A tyrosine lay on a beta strand of the target, with small hydrophobic and charged residues around it. The target was FabZ from Neorickettsia, a 3-hydroxyacyl-[acyl-carrier-protein] dehydratase of fatty acid synthesis, and the binder was a 125-residue nanobody.

Target: MGAGDVLLSREEIKKRIPHRDPFLFLDEVVKIDRESQSIVCRWKPASNAWFFQGHFPGFPITPGVLLIEALAQAAGVYAMMTVEEKYHKKPFFFASIEKAKFKKPVLPDTQLLLNATLLKKSMNFWKFEAGAYIADELCVEATIMATIQSE

Starting binder: QVQLQESGGGLVQPGGSLRLSCAASGFTASLAALGWFRQAPGKEREFVAASSRSGSSTNYADSVKGRFTISTDNAKNTVYLQMNSLNSGDTAVYYCAARHPIKDVSSGLSSYTYWGQGTQVTVSS

Structure prediction before any mutation:
Amino acid sequence: MGAGDVLLSREEIKKRIPHRDPFLFLDEVVKIDRESQSIVCRWKPASNAWFFQGHFPGFPITPGVLLIEALAQAAGVYAMMTVEEKYHKKPFFFASIEKAKFKKPVLPDTQLLLNATLLKKSMNFWKFEAGAYIADELCVEATIMATIQSE
Amino acid sequence: QVQLQESGGGLVQPGGSLRLSCAASGFTASLAALGWFRQAPGKEREFVAASSRSGSSTNYADSVKGRFTISTDNAKNTVYLQMNSLNSGDTAVYYCAARHPIKDVSSGLSSYTYWGQGTQVTVSS
């Protein structure tokens, strides 16, 4: 739907994935599309976030690896929506990160849209194509393969 | 910029088959789904079929169910439409279309943002 729509709040995200502060990089989910098997989340890296202190002193830039982590968390929320509740809050492990490109630096207090679109699911492995956007401009993309810990 | 290129159209007899292809190029990470629409002369463009990038989520217009099959090759960013048991009602220009993953959220506009130029399919004896 239009502007202001929140599908899942930050608290509802916490019910689906195990990540917590200071390592939860999703503010809200704004779309889950079952036909395209995709998700869109918002994240605004706050200027007082811990990682800006060291990355870089006097020149704060959101670390590229944390943008990849945020995309994986978005993919994780999508994956958790398709599995049994007993798997919610189980760790979501990287198997690979491929074709990562960092096209534009992300400054503090920049509102991001984070998309993950399912490319393949095989047994307990999930493959997503993911991208982070400032408005409509793609600034980070990667292909992420991950697994939900299962027993 | 995403570009969509259709191929595979042509002339076919009733009961025959054709396979359409649509290759996406450009910023392919900006594609949430791929699909097919068609427009017959004097009619509005109508939905035919759509597929998720994985190929596991598909949907079809009622008029083509059981006759048409959509499939994907996500390594090539290509979607296919296998059209079997064609009849004269299938004569149309077929358009490939794609959804942008975030533009409907950011702007509130239609999810189908990208369109090909179309390929003609003509079913006649």

Numbering runs sequentially along each chain and follows no antibody scheme. All structures and outcomes were computed, and none was measured by experiment.

At the start, the tyrosine, target Y133, met the binder's CDR1 and CDR3, while CDR2 lay against target Q37 and L119. Each round applied one or more swaps to the best design so far, called the reference.

## Round 1

A29V, R53P, V105K and S106R together were predicted to disfavor binding strongly. The variant had no reliable placement on the target. Binder R53 had formed a salt bridge with target E129, which proline cannot make, and binder V105 had rested on target V30, V40 and L113, an unlikely home for lysine. No single swap could be blamed.

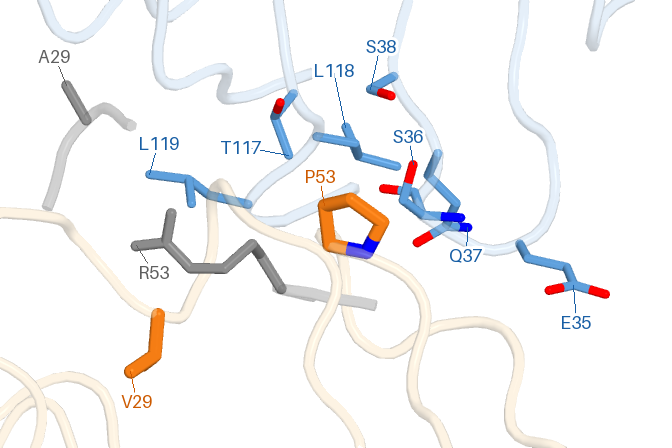
R53P and A29V overlaid on the earlier pose near target Q37, T117 and L119, with old side chains gray, new ones orange and target residues blue. Here and below, any dashes link polar atoms that lie close in one sampled model; the discussion ignores those that don't recur across predictions.

## Round 2

With R99W in CDR3, engagement was expected to be severely impaired. The arginine had paired with target D33. Tryptophan is bulky and uncharged, so either crowding or the lost salt bridge may explain why no credible complex emerged.

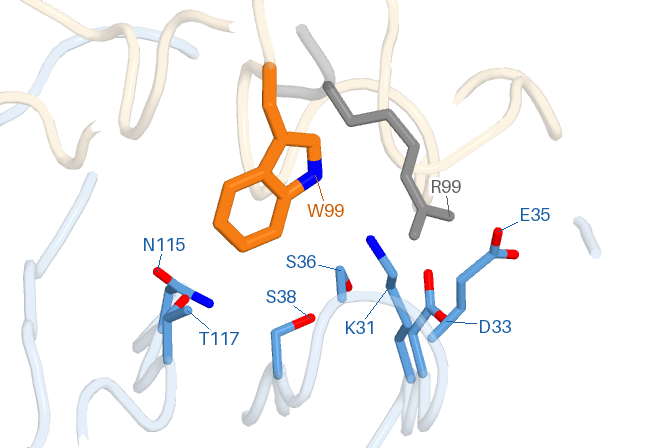
R99W beside target K31, D33 and S36.

## Round 3

Predicted affinity after D104Y in CDR3 was greatly reduced. The aspartate had lain against target K31 in a salt bridge. Tyrosine left the pose unresolved, suggesting that this lysine needed a compact, acidic partner.

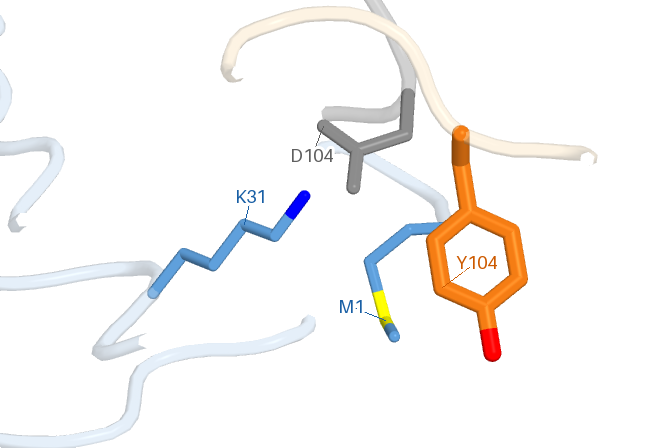
D104Y beside target M1 and K31.

## Round 4

By the model's reckoning, the L31D variant bound far more weakly than the reference. This CDR1 leucine had only grazed target T117, so lost contacts hardly explained the absence of a dependable pose. It may have supported the loop's shape.

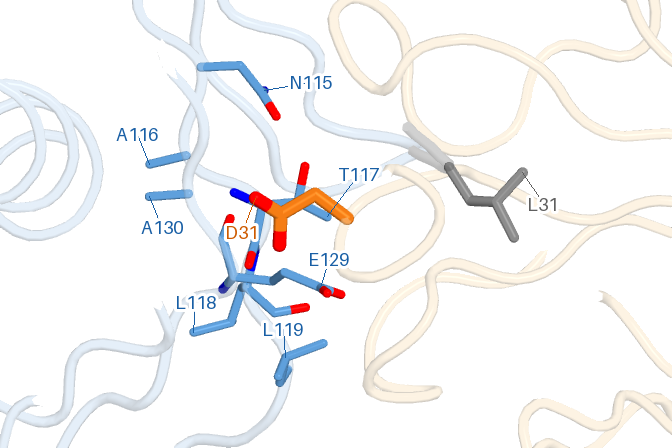
L31D overlaid on the earlier pose near target T117, L119 and E129.

## Round 5

T28N, A29Y, A32R and I102Y jointly compromised predicted affinity badly. No trustworthy pose remained. Binder I102 had nestled among target V40, L113, Y133 and D136, and both CDR1 alanines lay near the target. Larger side chains may have crowded these sites, though their effects were not separable.

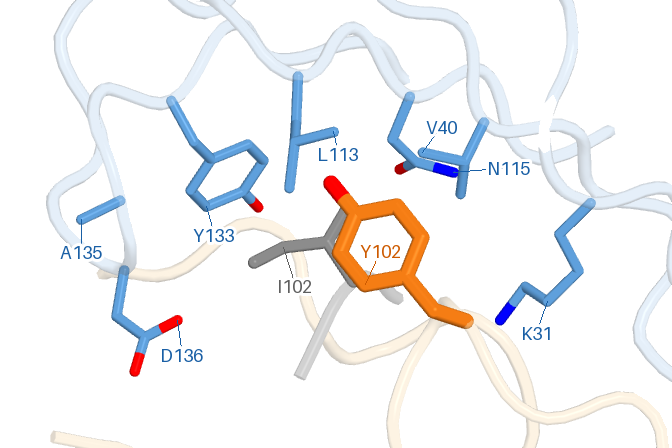
I102Y overlaid on the earlier pose near target V40, L113 and Y133.

## Round 6

S30N in CDR1 was predicted to favor binding. Serine had scarcely reached target Y133, whereas asparagine hydrogen-bonded to it, probably thanks to its longer polar side chain. This variant became the reference.

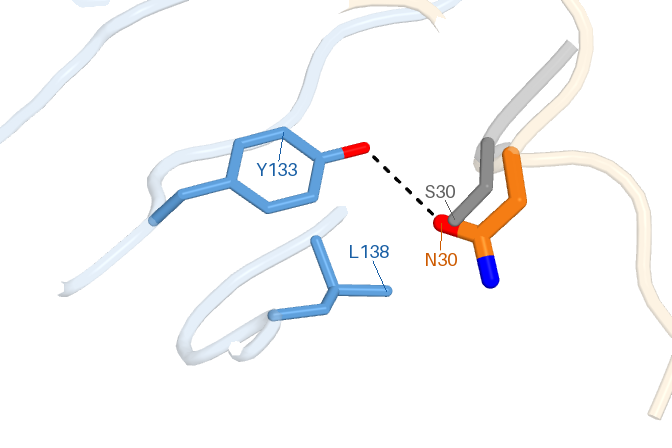
S30N beside target Y133 and L138.

## Round 7

With A33Q in CDR1, engagement was expected to be preserved. Glutamine leaned on target S36 just as alanine had, and binder A29 picked up contact with target E129. The added amide found no hydrogen-bond partner on the target, and the reference stayed.

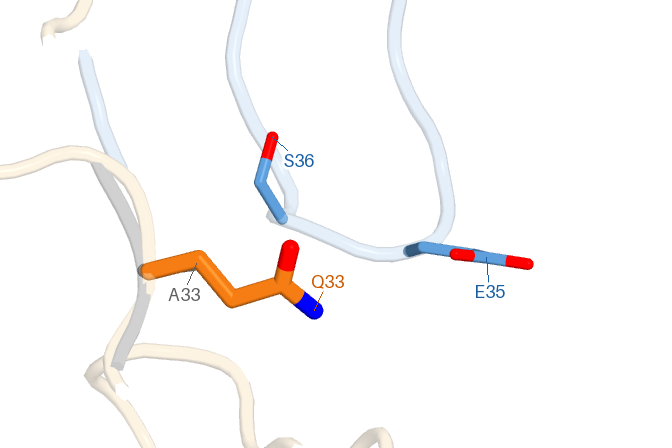
A33Q beside target E35 and S36.

## Round 8

Predicted affinity after A32T in CDR1 was essentially unchanged. Alanine had brushed target S36 and T117. Threonine settled against S36 and hydrogen-bonded to target S38 and T117, while binder S57 gained contact with target E35. The new bonds may merely have replaced bonds to water. The swap was not kept.

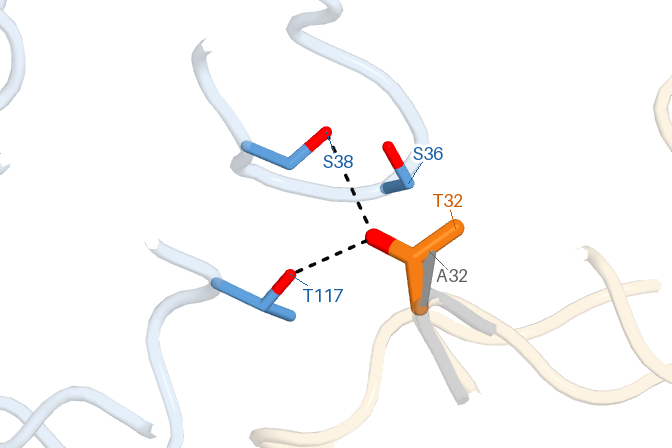
A32T beside target S36, S38 and T117.

## Round 9

In the model, the A29T variant bound about as well as the reference. This CDR1 alanine had touched target E141 and bonded to target Y133 through its backbone. Threonine bonded to Y133 but lost E141, while binder N30 gained a bond to the backbone of target A130. The trade appeared even, and the reference stood.

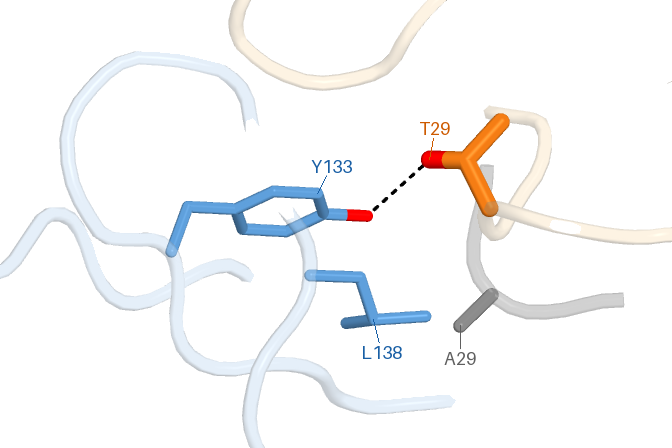
A29T near target Y133 and L138, with the old binder overlaid on the new pose.

## Round 10

A29H, R53L, R99D and P101T together cut predicted affinity sharply. The model could not settle on a pose. The binder lost the arginines that had paired with target E129 and D33, and its new D99 would probably repel D33. The other two swaps may also have contributed.

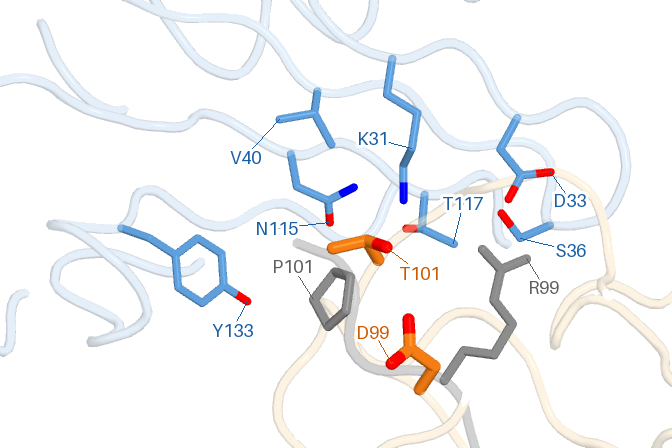
P101T and R99D overlaid on the earlier pose near target K31, D33 and N115.

## Round 11

P101H in CDR3 was predicted to disfavor binding heavily. Proline had sat against target N115, and histidine gave no convincing complex. The small, rigid ring probably both fitted the space and held the loop in shape.

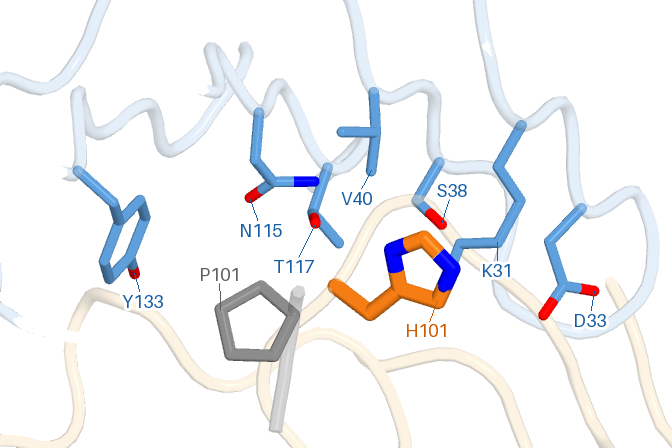
P101H overlaid on the earlier pose near target V40, N115 and Y133.

## Round 12

With L31D, now alongside binder N30, engagement was again expected to be severely impaired. Leucine's contact with target T117 had still been marginal, yet no reliable pose survived. Besides disturbing CDR1, aspartate may have brought negative charge too near target E129.

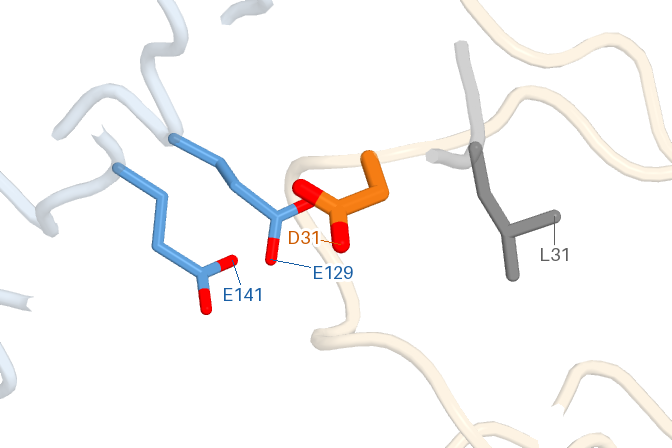
L31D overlaid on the earlier pose near target E129 and E141.

## Round 13

Predicted affinity after A29T, A32T, A33Q and S57R was improved. Binder T29 lost the backbone bond to target Y133 but lay against E129, L138 and E141, hydrogen-bonding to E141. Binder T32 bonded to target T117 and, like binder Q33, rested on target S36. In CDR2, R57 traded serine's bonds to the backbone of target R34 and E35 for contact along E35, still touching Q37.

The three CDR1 swaps had each been neutral alone, so the gain could have come from their combination or from the arginine. All four entered the reference.

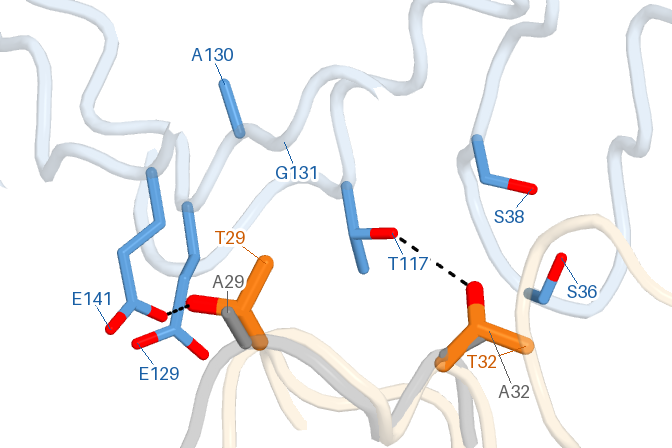
A29T and A32T near target S36, T117, E129 and E141.

## Round 14

By the model's reckoning, the S52G variant was a much weaker binder than the reference. This CDR2 serine had fitted against target S36 and Q37, hydrogen-bonding to Q37. Glycine removed the hydroxyl and may have loosened the loop, and the pose became uncertain.

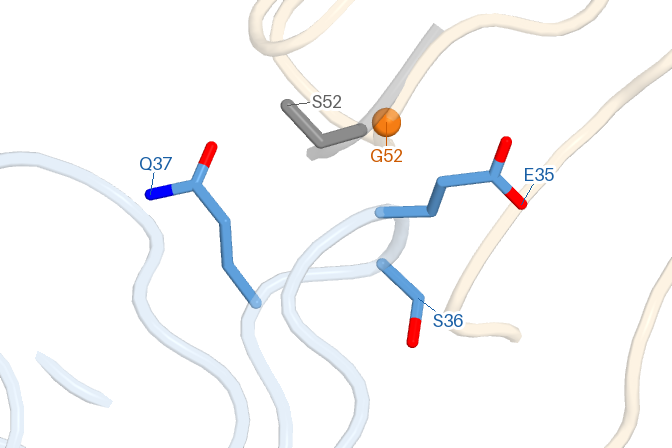
S52G beside target E35, S36 and Q37.

## Round 15

The R57S reversion spared predicted affinity. Serine gave up arginine's contact along target E35 but recovered bonds to the backbone of R34 and E35. Binder T29 also gained bonds to target E129 and Y133. The arginine therefore seemed dispensable, pointing to the combined CDR1 swaps as the source of round 13's gain. The reference kept R57.

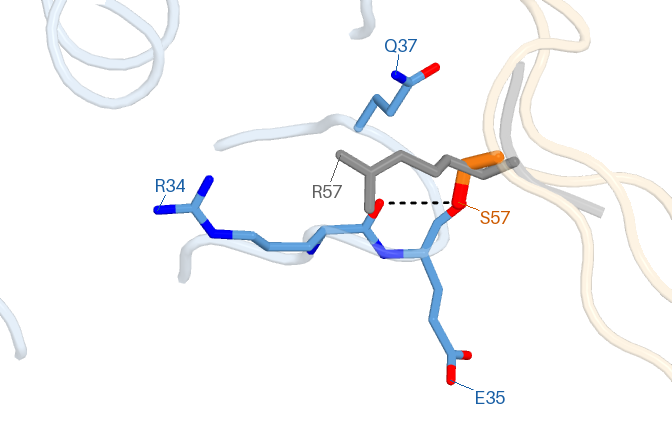
R57S beside target R34, E35 and Q37.

## Round 16

T29S, T32K, R57S and D104N together were predicted to disfavor binding strongly. No dependable complex formed in the model. R57S had been neutral alone, so suspicion fell on the rest. Binder N104 could not keep the salt bridge to target K31, K32 was long for the spot by target S36 and T117, and S29 offered less surface to target L138.

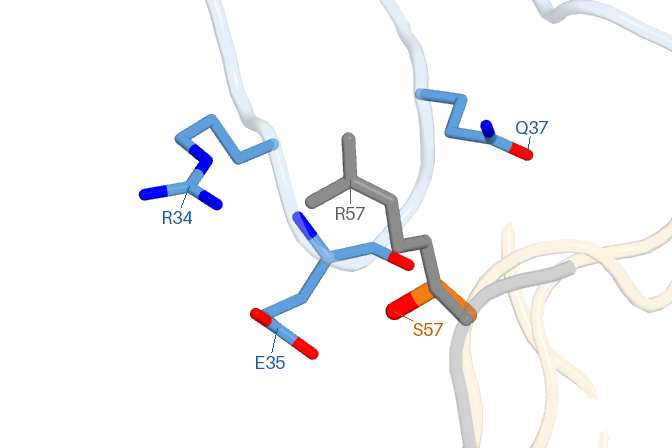
R57S overlaid on the earlier pose near target R34, E35 and Q37.

## Round 17

With F27V in CDR1, engagement was expected to be enhanced. Phenylalanine had pressed on target K103, whereas valine only skimmed target K103, L138 and E141. Binder T29 regained its backbone bond to target Y133, so shedding bulk may have let the loop seat better. This variant became the reference.

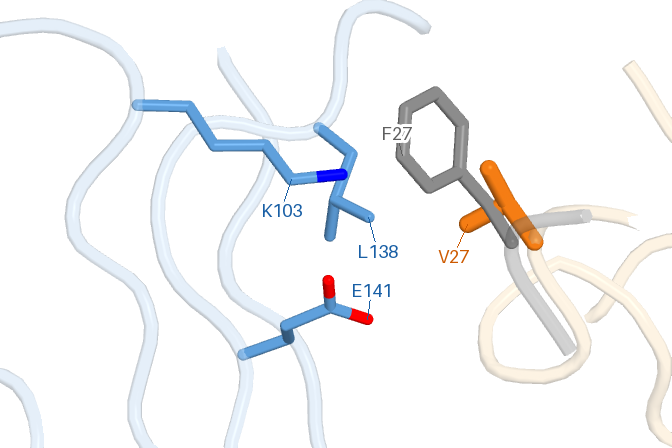
F27V beside target K103, L138 and E141.

## Round 18

Predicted affinity after T32R was greatly reduced. Arginine made a salt bridge with target E129 but abandoned threonine's contacts with target S36 and T117. Backbone bonds from binder T29 to target Y133 and from binder P101 to target K31 also disappeared. The long side chain apparently disturbed both loops, at a cost the new charge pair did not repay.

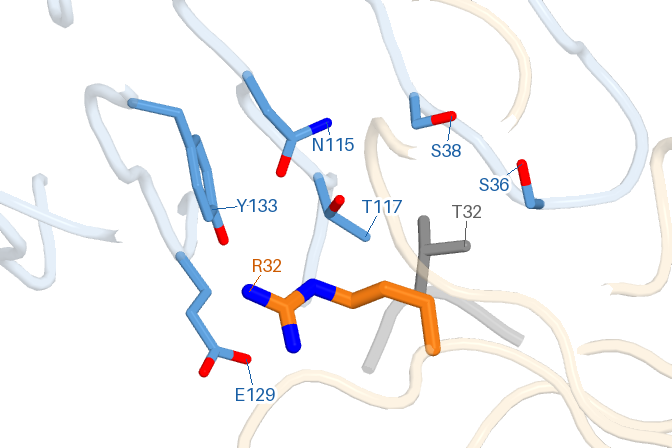
T32R among target S36, T117, E129 and Y133.

## The resulting design

The best design came from round 17 and carried F27V, A29T, S30N, A32T, A33Q and S57R. It was predicted to bind far better than the start, with a confidently modelled interface.

Final binder: QVQLQESGGGLVQPGGSLRLSCAASGVTTNLTQLGWFRQAPGKEREFVAASSRSGSRTNYADSVKGRFTISTDNAKNTVYLQMNSLNSGDTAVYYCAARHPIKDVSSGLSSYTYWGQGTQVTVSS

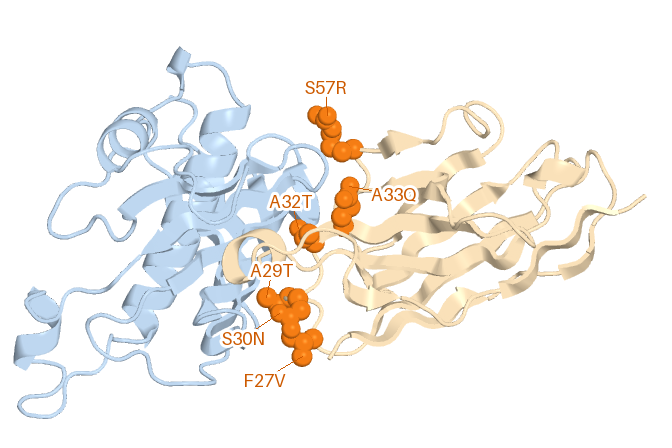
The whole final complex, with the target pale blue, the binder pale orange and side chains that differ from the start as orange spheres.

## What the target wants

In CDR1, the predictions favored modest side chains: valine at 27, asparagine at 30 for target Y133, and leucine retained at 31. Binder T29, facing target E141, and T32, facing target T117, helped only in a combination that included Q33.

In CDR2, they favored the hydroxyl of S52 against target Q37, while position 57 accepted serine or arginine. In CDR3, they favored rigid P101 and matched charges, with binder R99 opposite target D33 and binder D104 opposite target K31. The salt bridge from binder R53 to target E129, and the hydrophobic contacts of binder I102 and V105 around target L113, also appeared worth keeping, although these residues were never swapped alone.

The predictions argued against aspartate at binder position 31, a long basic residue at 32, glycine at 52, and aromatic rings at 99, 101 or 104.